The target is a HicB family protein from Planctomycetota.

Target sequence: MSTRSKESSGRKAKASKLLDRPFDPALLKRARKIACGYRLVLEVDKEAGFIGSSVELPGVFADGPTPDSCVEATQQALAFAVATMIECGQNPPAPASTDKRDVQVNVRLTAHEKSLLQEAARRLGFKGISDFVRIAALERTSAA

Starting nanobody, numbered sequentially along the chain: EVQLVESGGGLVQAGGSLRLSCVASGIISSFSFMAWYRQPPGNERDWVATINRGWIPYADSVKGRFTVSRDNAKNTLYLQMNSLEPEDTATYYCWDFNRNIWGQGTLVTVSS

This is the structural model for those sequences.
């Protein structure tokens, strides 16, 4: 592995500060941690050997002649994609294996609808309207 | 060993168009992870757009005006810039994340 030559002509000649790293190291470390949790998909390809992608970011691809090299290339491409999304103010997808209540859905209600749902939640012993709506909706999906 | 060479920069009036090229001396493929960056005079380098196969995110400031494309047969990455504004004045660089290399840059000056 050859090291990149650095200019040694003084502090003002720190030639590599912009050329070697398009991302803040802390940002890239965070992006790698997120991407490491993604589910990889490898497919055999007649020409490339293997093509890698992920469930969470299906539009990002890499390839490699062996499964190991393809996994490595795919994890790296995903980390770069996640870092790009964060830097441009977008939220990268959470790893698919997460089962926490960390997804939010917003609904608009009339004042009358809100009053009815608040009273129902209180009467039925729910902590609040959000818990009531969540459970009532989930019960409806199992009834269908 | 592999080098990137940007070209196509120049002086253009506001509202005009330019097409930048980034030619690689080695093979690039649809799976190459590449990007365009720009450095306005006296400022740090800003991200413009990235390309990996069909995934092509753009900075908000250039969405709808700039288009990235790639010609793998020519080992060339393109940046089509339309509706140019004075704020687009910068040196434009291509970056190859797979090889960790920058091009030398091409200067774009947009006059009002």
């Amino acid at each position: 592995m050859s090291t990149r030559s650095k200019e040694s002509s003084g502090r003002k000649a720190k030639a590599s500060k912009l050329l070697d790293r398009p991302f803040d190291p802390a940002l890239l470390k965070r992006a790698r941690k997120i991407a490491c949790g993604y589910r990889l998909v490898l497919e055999v390809d007649k020409e490339a050997g293997f093509i890698g992608s992920s469930v969470e970011l299906p539009g990002v691809f890499a390839d490699g002649p062996t499964p190991d090299s393809c996994v490595e290339a795919t994890q790296q491409a995903l980390a770069f994609a996640v870092a790009t999304m964060i830097e441009c103010g977008q939220n990268p997808p959470a790893p698919a294996s997460t089962d926490k209540r960390d997804v939010q859905v917003n609904v608009r209600l009339t004042a009358h609808e809100k009053s009815l749902l608040q009273e129902a939640a209180r009467r039925l012993g729910f902590k609040g309207i959000s818990d009531f709506v969540r459970i009532a909706a989930l019960e409806r999906t199992s009834a269908a | 060993e592999v080098q990137l060479v940007e070209s196509g920069g120049g002086l253009v009036q506001a509202g005009g168009s330019l097409r930048l090229s980034c030619v690689a001396s080695g093979i690039i493929s649809s799976f190459s992870f590449m990007a365009w960056y720009r450095q306005p005079p006296g400022n740090e380098r800003d991200w413009v757009a990235t390309i990996n196969r069909g995934w092509i995110p753009y900075a908000d400031s250039v969405k709808g005006r700039f288009t990235v494309s790639r010609d793998n047969a020519k080992n060339t990455l393109y940046l089509q810039m339309n509706s140019l504004e004075p704020e687009d004045t910068a040196t434009y660089y291509c970056w190859d994340f797979n090889r960790n290399i920058w091009g030398q840059g091409t200067l774009v000056t947009v006059s009002s």

All structures here are modelled, so read every effect on binding as a prediction rather than a measurement.

## Mutant 1: Three hydrophobic swaps

What happens when the starting nanobody takes W55F and P57V in CDR2, along with F97I in CDR3?

Prediction: The effect is strongly negative. Originally, binder Trp55 lies against target Val60, Ala81, Thr84 and Met85, Pro57 against target Thr84, and Phe97 against target Phe80. The mutant cannot be placed reliably, so no new contacts explain the loss. The starting design remains our template, the best so far.

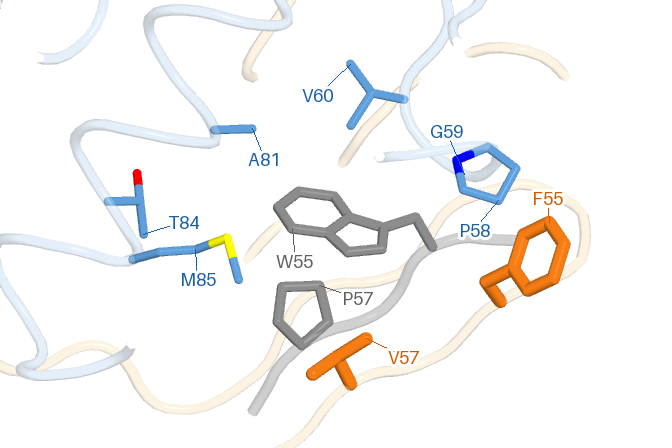
W55F and P57V near target Val60, Ala81, Thr84 and Met85, with old side chains gray, new ones orange and target residues blue. Each close-up shows one of several predicted models, with close polar atoms joined by dashes; a bond that most other predictions lack is treated as absent in the text.

## Mutant 2: Positions 30 and 55

Suppose W55F comes with S30R in CDR1 instead: better or poorer?

Prediction: This is a better predicted binder. Binder Ser30 has no stable partner, whereas Arg30 forms salt bridges with target Asp45 and Glu47. Phe55 keeps the tryptophan's packing partners. As the binder shifts, its residues 54 and 55 make backbone hydrogen bonds with target Gly59, and its Ser29 bonds to target Asp63. Charge pairing and the smaller ring may both help, and both mutations enter the template.

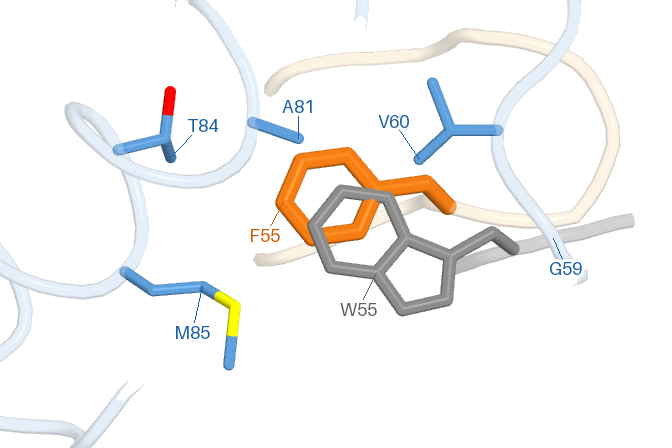
W55F among target Gly59, Val60, Ala81, Thr84 and Met85.

## Mutant 3: One change per loop

How do F33Y, R53G and R99N fare, adding a hydroxyl and removing two positive charges?

Prediction: The mutant is superior by the score. Binder Tyr33 still packs against target Ala77, Phe80 and Ala81, but now also hydrogen-bonds to Thr84 and the backbone of Phe80 and Ala81. The pose adjusts, with Gly53 only grazing target Gly59 and Phe61, where Arg53 leaned on Phe61. Binder position 99 has no lasting contact either way. The new bonds are a plausible cause, though not isolated. We keep all three mutations.

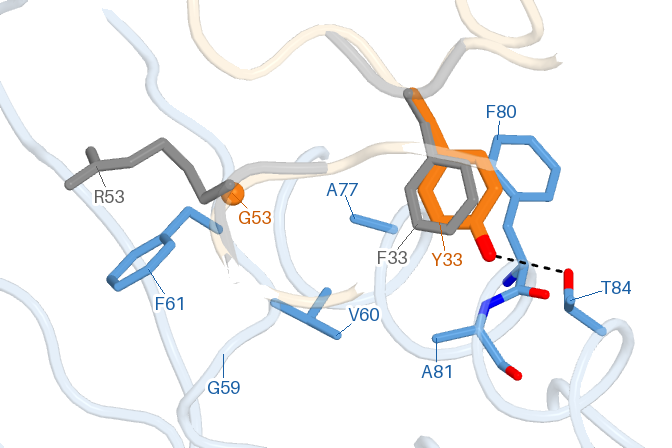
F33Y and R53G with target Gly59, Phe61, Phe80, Ala81 and Thr84.

## Mutant 4: Positions 31, 50 and 97

What would you expect from F31L in CDR1, T50R in CDR2 and F97Y in CDR3?

Prediction: The result is a far poorer predicted binder, with no dependable pose. In the template, Phe31 covers target Ile51, Phe61, Ala62 and Asp63, Thr50 brushes target Thr84, and Phe97 meets target Pro22, Phe23 and Phe80. Leucine may cover the strand surface less well, or arginine may crowd the interface.

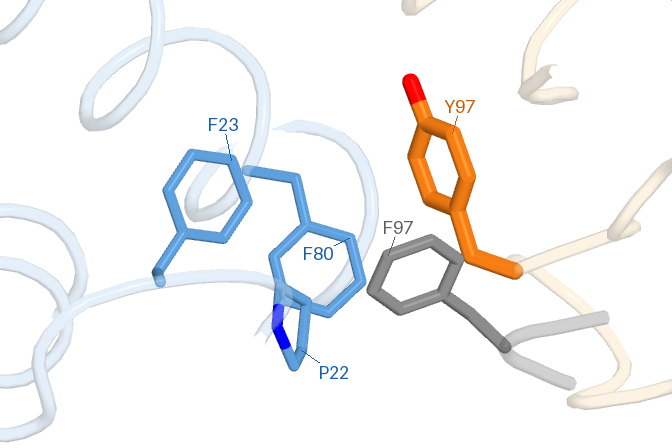
F97Y beside target Pro22, Phe23 and Phe80.

## Mutant 5: Methionines in CDR1

What follows when F31M and Y33M exchange two rings for flexible chains?

Prediction: By the score, this mutant is far inferior. Met31 loses target Ile51, while Met33 keeps only target Phe80 and none of the tyrosine's hydrogen bonds. The binder moves, separating its Asn52 from target Val60 and Phe61, and its Phe97 from target Pro22. Rigid rings may therefore help position the neighboring loops.

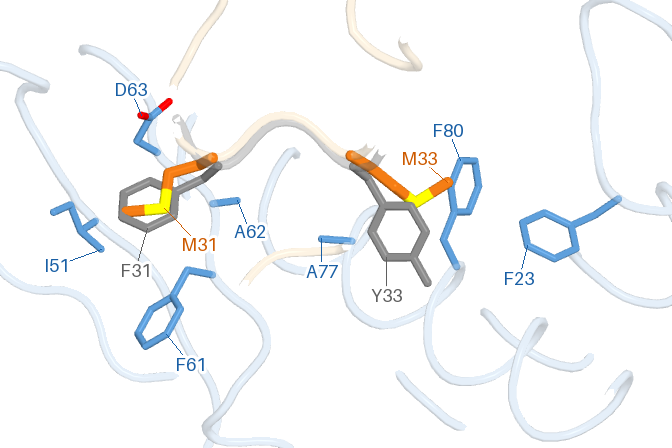
F31M and Y33M with target Ile51, Phe61, Asp63, Ala77 and Phe80.

## Mutant 6: Positions 33 and 53

What if Y33F and G53R restore two starting residues while Asn99 stays?

Prediction: The effect is large and negative. Phe33 touches target Val60, Ala77 and Phe80 but has no hydroxyl to bond with the helix. Arg53 regains target Phe61, yet in the altered pose binder Phe97 leaves target Pro22 and Phe23. This suggests that the gain in mutant 3 comes from F33Y, R53G or both, rather than from R99N alone.

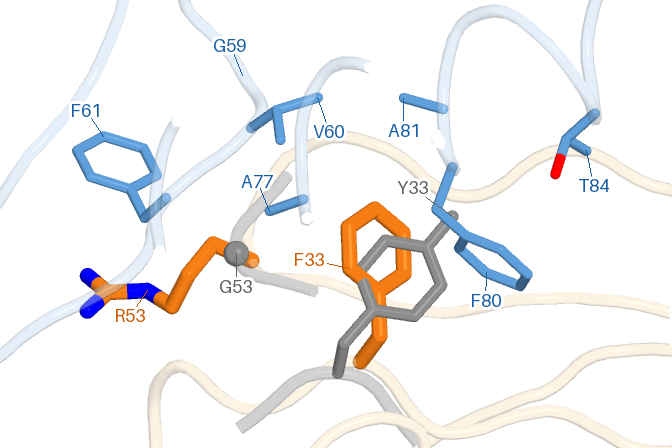
Y33F and G53R near target Val60, Phe61, Ala77, Phe80 and Thr84.

## Mutant 7: Aspartates and a histidine

How does the template respond to Y33D in CDR1 with F97H and N98D in CDR3?

Prediction: It becomes a much poorer predicted binder, so we discard the mutations. The template's Tyr33 and Phe97 both rest on target Phe80, while Asn98 just reaches target Gln76. The mutant's placement is uncertain, but burying charged or polar groups against this largely nonpolar patch is probably costly.

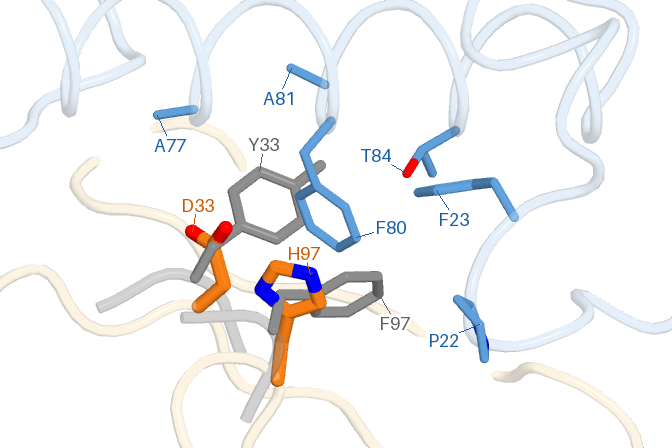
Y33D and F97H with target Pro22, Phe23, Phe80 and Thr84.

## Mutant 8: Within CDR3

Which way do F97Y and N100Q, two conservative mutations, move the design?

Prediction: The score is about unchanged, and the template stays. Tyr97 holds target Phe23 and Phe80 but gives up Pro22. Neither asparagine nor glutamine at binder position 100 engages the target steadily. Since tyrosine appears tolerable at 97, suspicion for mutant 4 falls more on F31L or T50R.

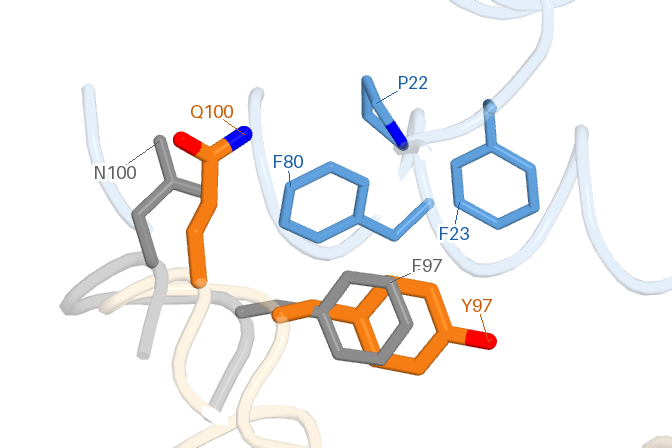
F97Y and N100Q, shown with target Pro22, Phe23 and Phe80.

## Mutant 9: A pair of leucines

Leucine is hydrophobic but not aromatic, so what do Y33L and F55L do?

Prediction: Their combined effect is sharply negative. In the template, Tyr33 packs and hydrogen-bonds along the target helix, and Phe55 spans target Val60, Ala81, Thr84 and Met85. No trustworthy pose emerges with the leucines. We can only infer that hydrophobicity alone is insufficient at one or both sites.

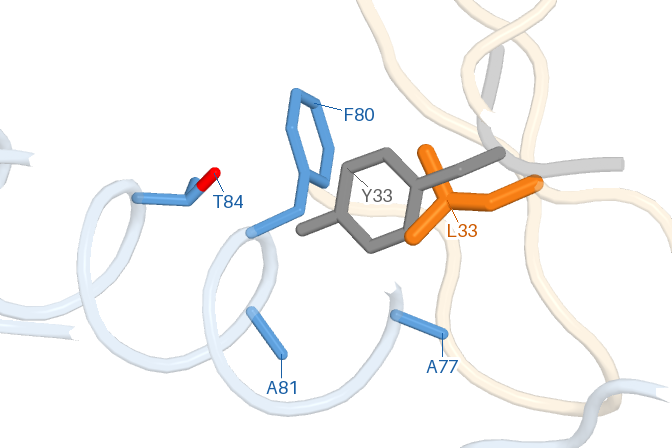
Y33L facing target Ala77, Phe80, Ala81 and Thr84.

## Mutant 10: Positions 33 and 97

Where does Y33F paired with F97L land?

Prediction: It is inferior to the template by the score. Phe33 preserves the ring's packing without the hydrogen bonds, and Leu97 reaches target Phe80 but no longer Pro22 or Phe23. As the pose changes, binder Tyr37, Trp47 and Asn52 lose their packing with target Pro22, Thr84 and Val60, respectively. Either mutation could be loosening the wider fit.

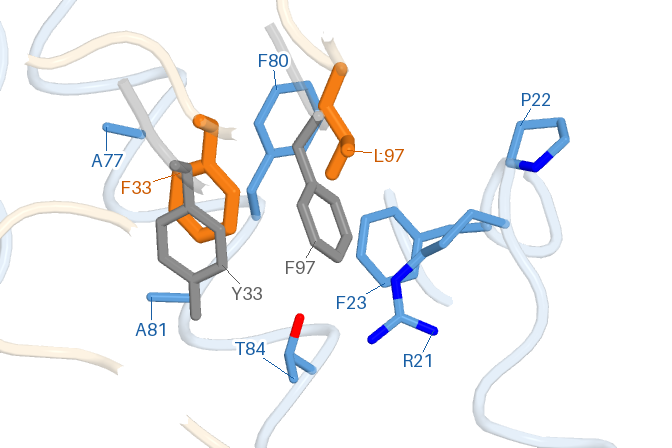
Y33F and F97L among target Pro22, Phe23, Ala77, Phe80 and Thr84.

## Mutant 11: Serines and a lysine

What is your guess for T50S and P57K in CDR2, plus F97S in CDR3?

Prediction: This is a far poorer predicted binder, and its position on the target is unresolved. The template's Pro57 sits against target Thr84, which Thr50 skims. Serine is probably too small and polar to replace Phe97 against target Pro22, Phe23 and Phe80, although losing proline's rigidity could matter too.

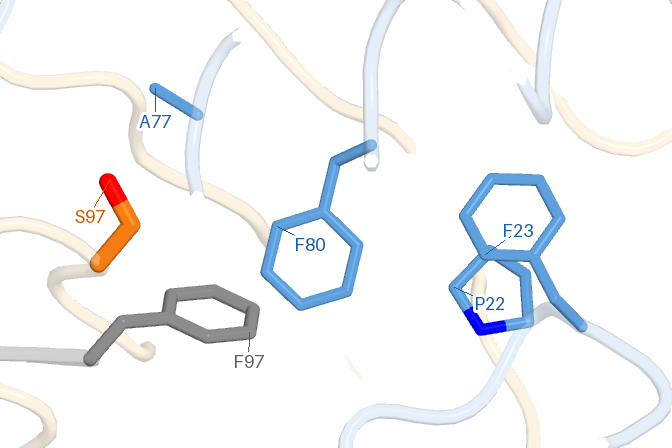
F97S near target Pro22, Phe23, Ala77 and Phe80.

## Mutant 12: Ring for ring

Both sites stay aromatic with Y33F and F55W, so how does this pair compare?

Prediction: The effect is negative. Phe33 again packs without the tyrosine's bonds. Trp55 lacks the contact with target Met85 and the backbone bond to Gly59. Farther away, binder Ser29 loses its bond to target Asp63, and Arg30 its salt bridge to target Asp45. Much of the packing survives, so the missing polar links may explain the decline.

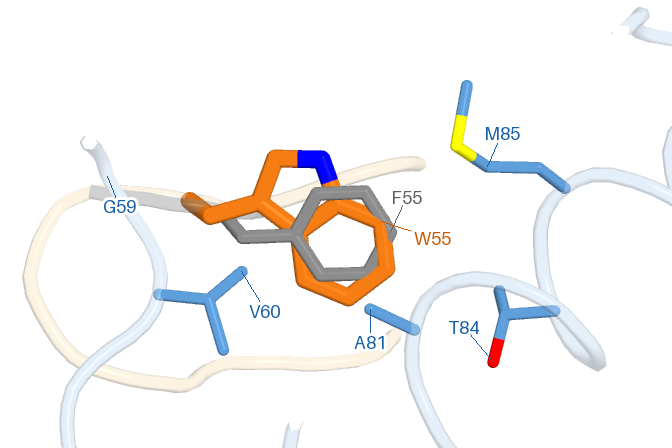
F55W beside target Gly59, Val60, Ala81, Thr84 and Met85.

## Mutant 13: Positions 54 and 100

What happens when G54D in CDR2 accompanies N100Q in CDR3?

Prediction: We get a better predicted binder. In a shifted pose, Asp54 retains the glycine's backbone hydrogen bond with target Gly59 and adds packing against that residue, with no salt bridge. Gln100 lightly touches target Arg21, where Asn100 had no steady partner. Because N100Q also appears in the neutral mutant 8, G54D is the likelier contributor, though it is never tested alone. Both join the template.

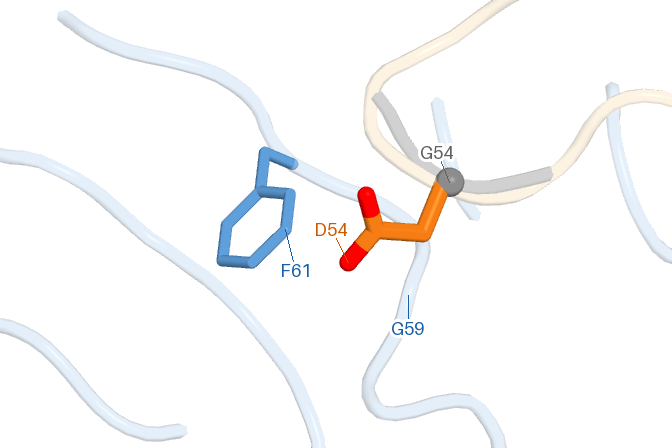
G54D next to target Gly59 and Phe61.

## Mutant 14: Positions 33 and 100

How about Y33I with Q100D, putting a branched chain in CDR1 and an acid in CDR3?

Prediction: The mutant is far inferior by the score. Asp100 turns a glancing contact with target Arg21 into a salt bridge. Ile33, however, keeps only target Ala77 and Phe80, without hydrogen bonds. The binder shifts, and its Asn52, Phe55 and Phe97 lose contacts with target Phe61, Val60 and Pro22, respectively. The new charge pair apparently cannot offset these losses.

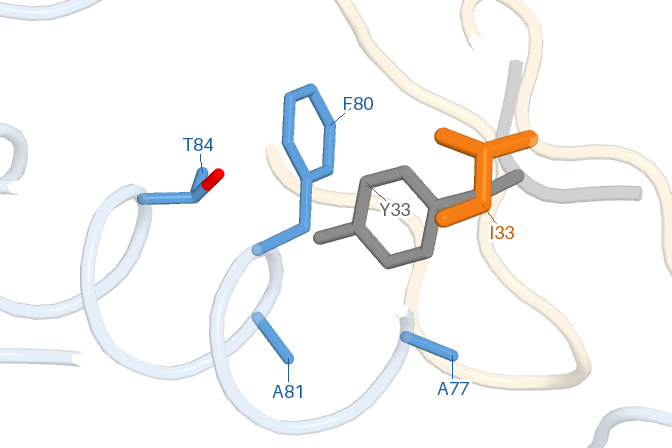
Y33I alongside target Ala77, Phe80, Ala81 and Thr84.

## Mutant 15: Neighbors in CDR2

What do D54G and F55W do by returning adjacent positions to their starting residues?

Prediction: They give a much poorer predicted binder. The pose moves, and Gly54 scarcely meets target Gly59, losing the aspartate's packing and backbone bond. Trp55 has the same packing partners as Phe55, so the contacts only partly explain so large a drop. The bulkier ring may displace the neighboring backbone.

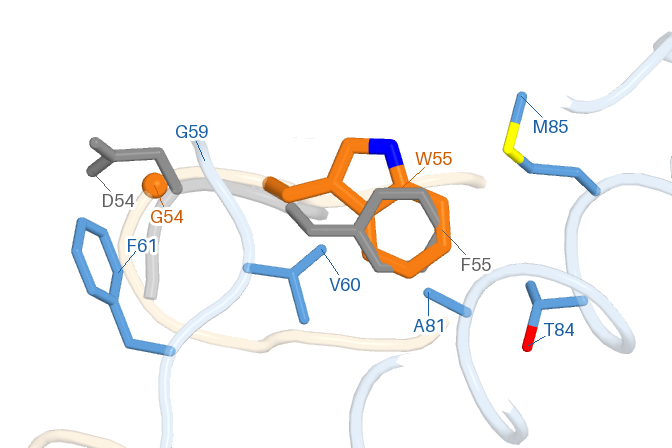
D54G and F55W with target Gly59, Val60, Phe61, Thr84 and Met85.

## What this target wants

Mutant 13 is the best design overall, a far better predicted binder than the start, with a confidently modelled interface. It carries S30R, F33Y, R53G, G54D, W55F, R99N and N100Q.

Final sequence: EVQLVESGGGLVQAGGSLRLSCVASGIISRFSYMAWYRQPPGNERDWVATINGDFIPYADSVKGRFTVSRDNAKNTLYLQMNSLEPEDTATYYCWDFNNQIWGQGTLVTVSS

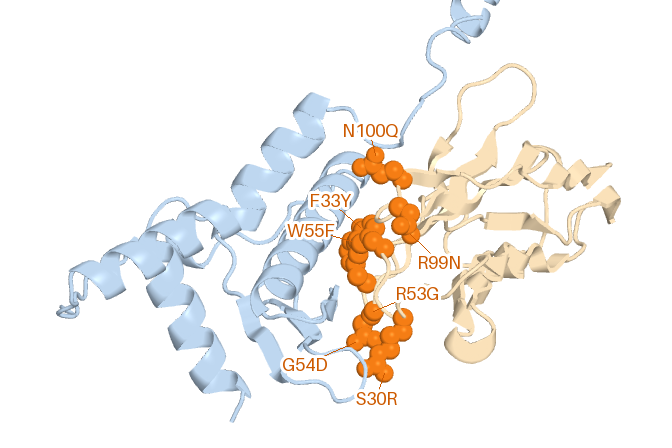
The final complex, with the target pale blue, the binder pale orange and side chains that differ from the start as orange spheres.

Every mutant combines mutations, so preferences at single positions are inferences. Above all, the predictions favor an aromatic core. Binder Tyr33 offers both a ring and a hydroxyl to the target helix around Phe80, Ala81 and Thr84, and every mutant replacing it fares worse. Phe31 covers target Ile51 and Phe61 through Asp63. Phe55 links target Val60 with the helix and appears preferable to tryptophan. Position 97 suits phenylalanine, or apparently tyrosine, against target Phe23 and Phe80.

Around that core, the predictions favor polar links: binder Ser29 to target Asp63, a positive Arg30 to target Asp45, and Asn52 and Asp54 to the target backbone at Phe61 and Gly59, respectively. Binder Tyr37 and Trp95 add packing at target Pro22, as Trp47 does at target Thr84 and Cys88.

The predictions argue against trading the core rings for aliphatic, small or charged side chains, removing the hydroxyl at 33, or accepting a weaker core in exchange for a salt bridge elsewhere.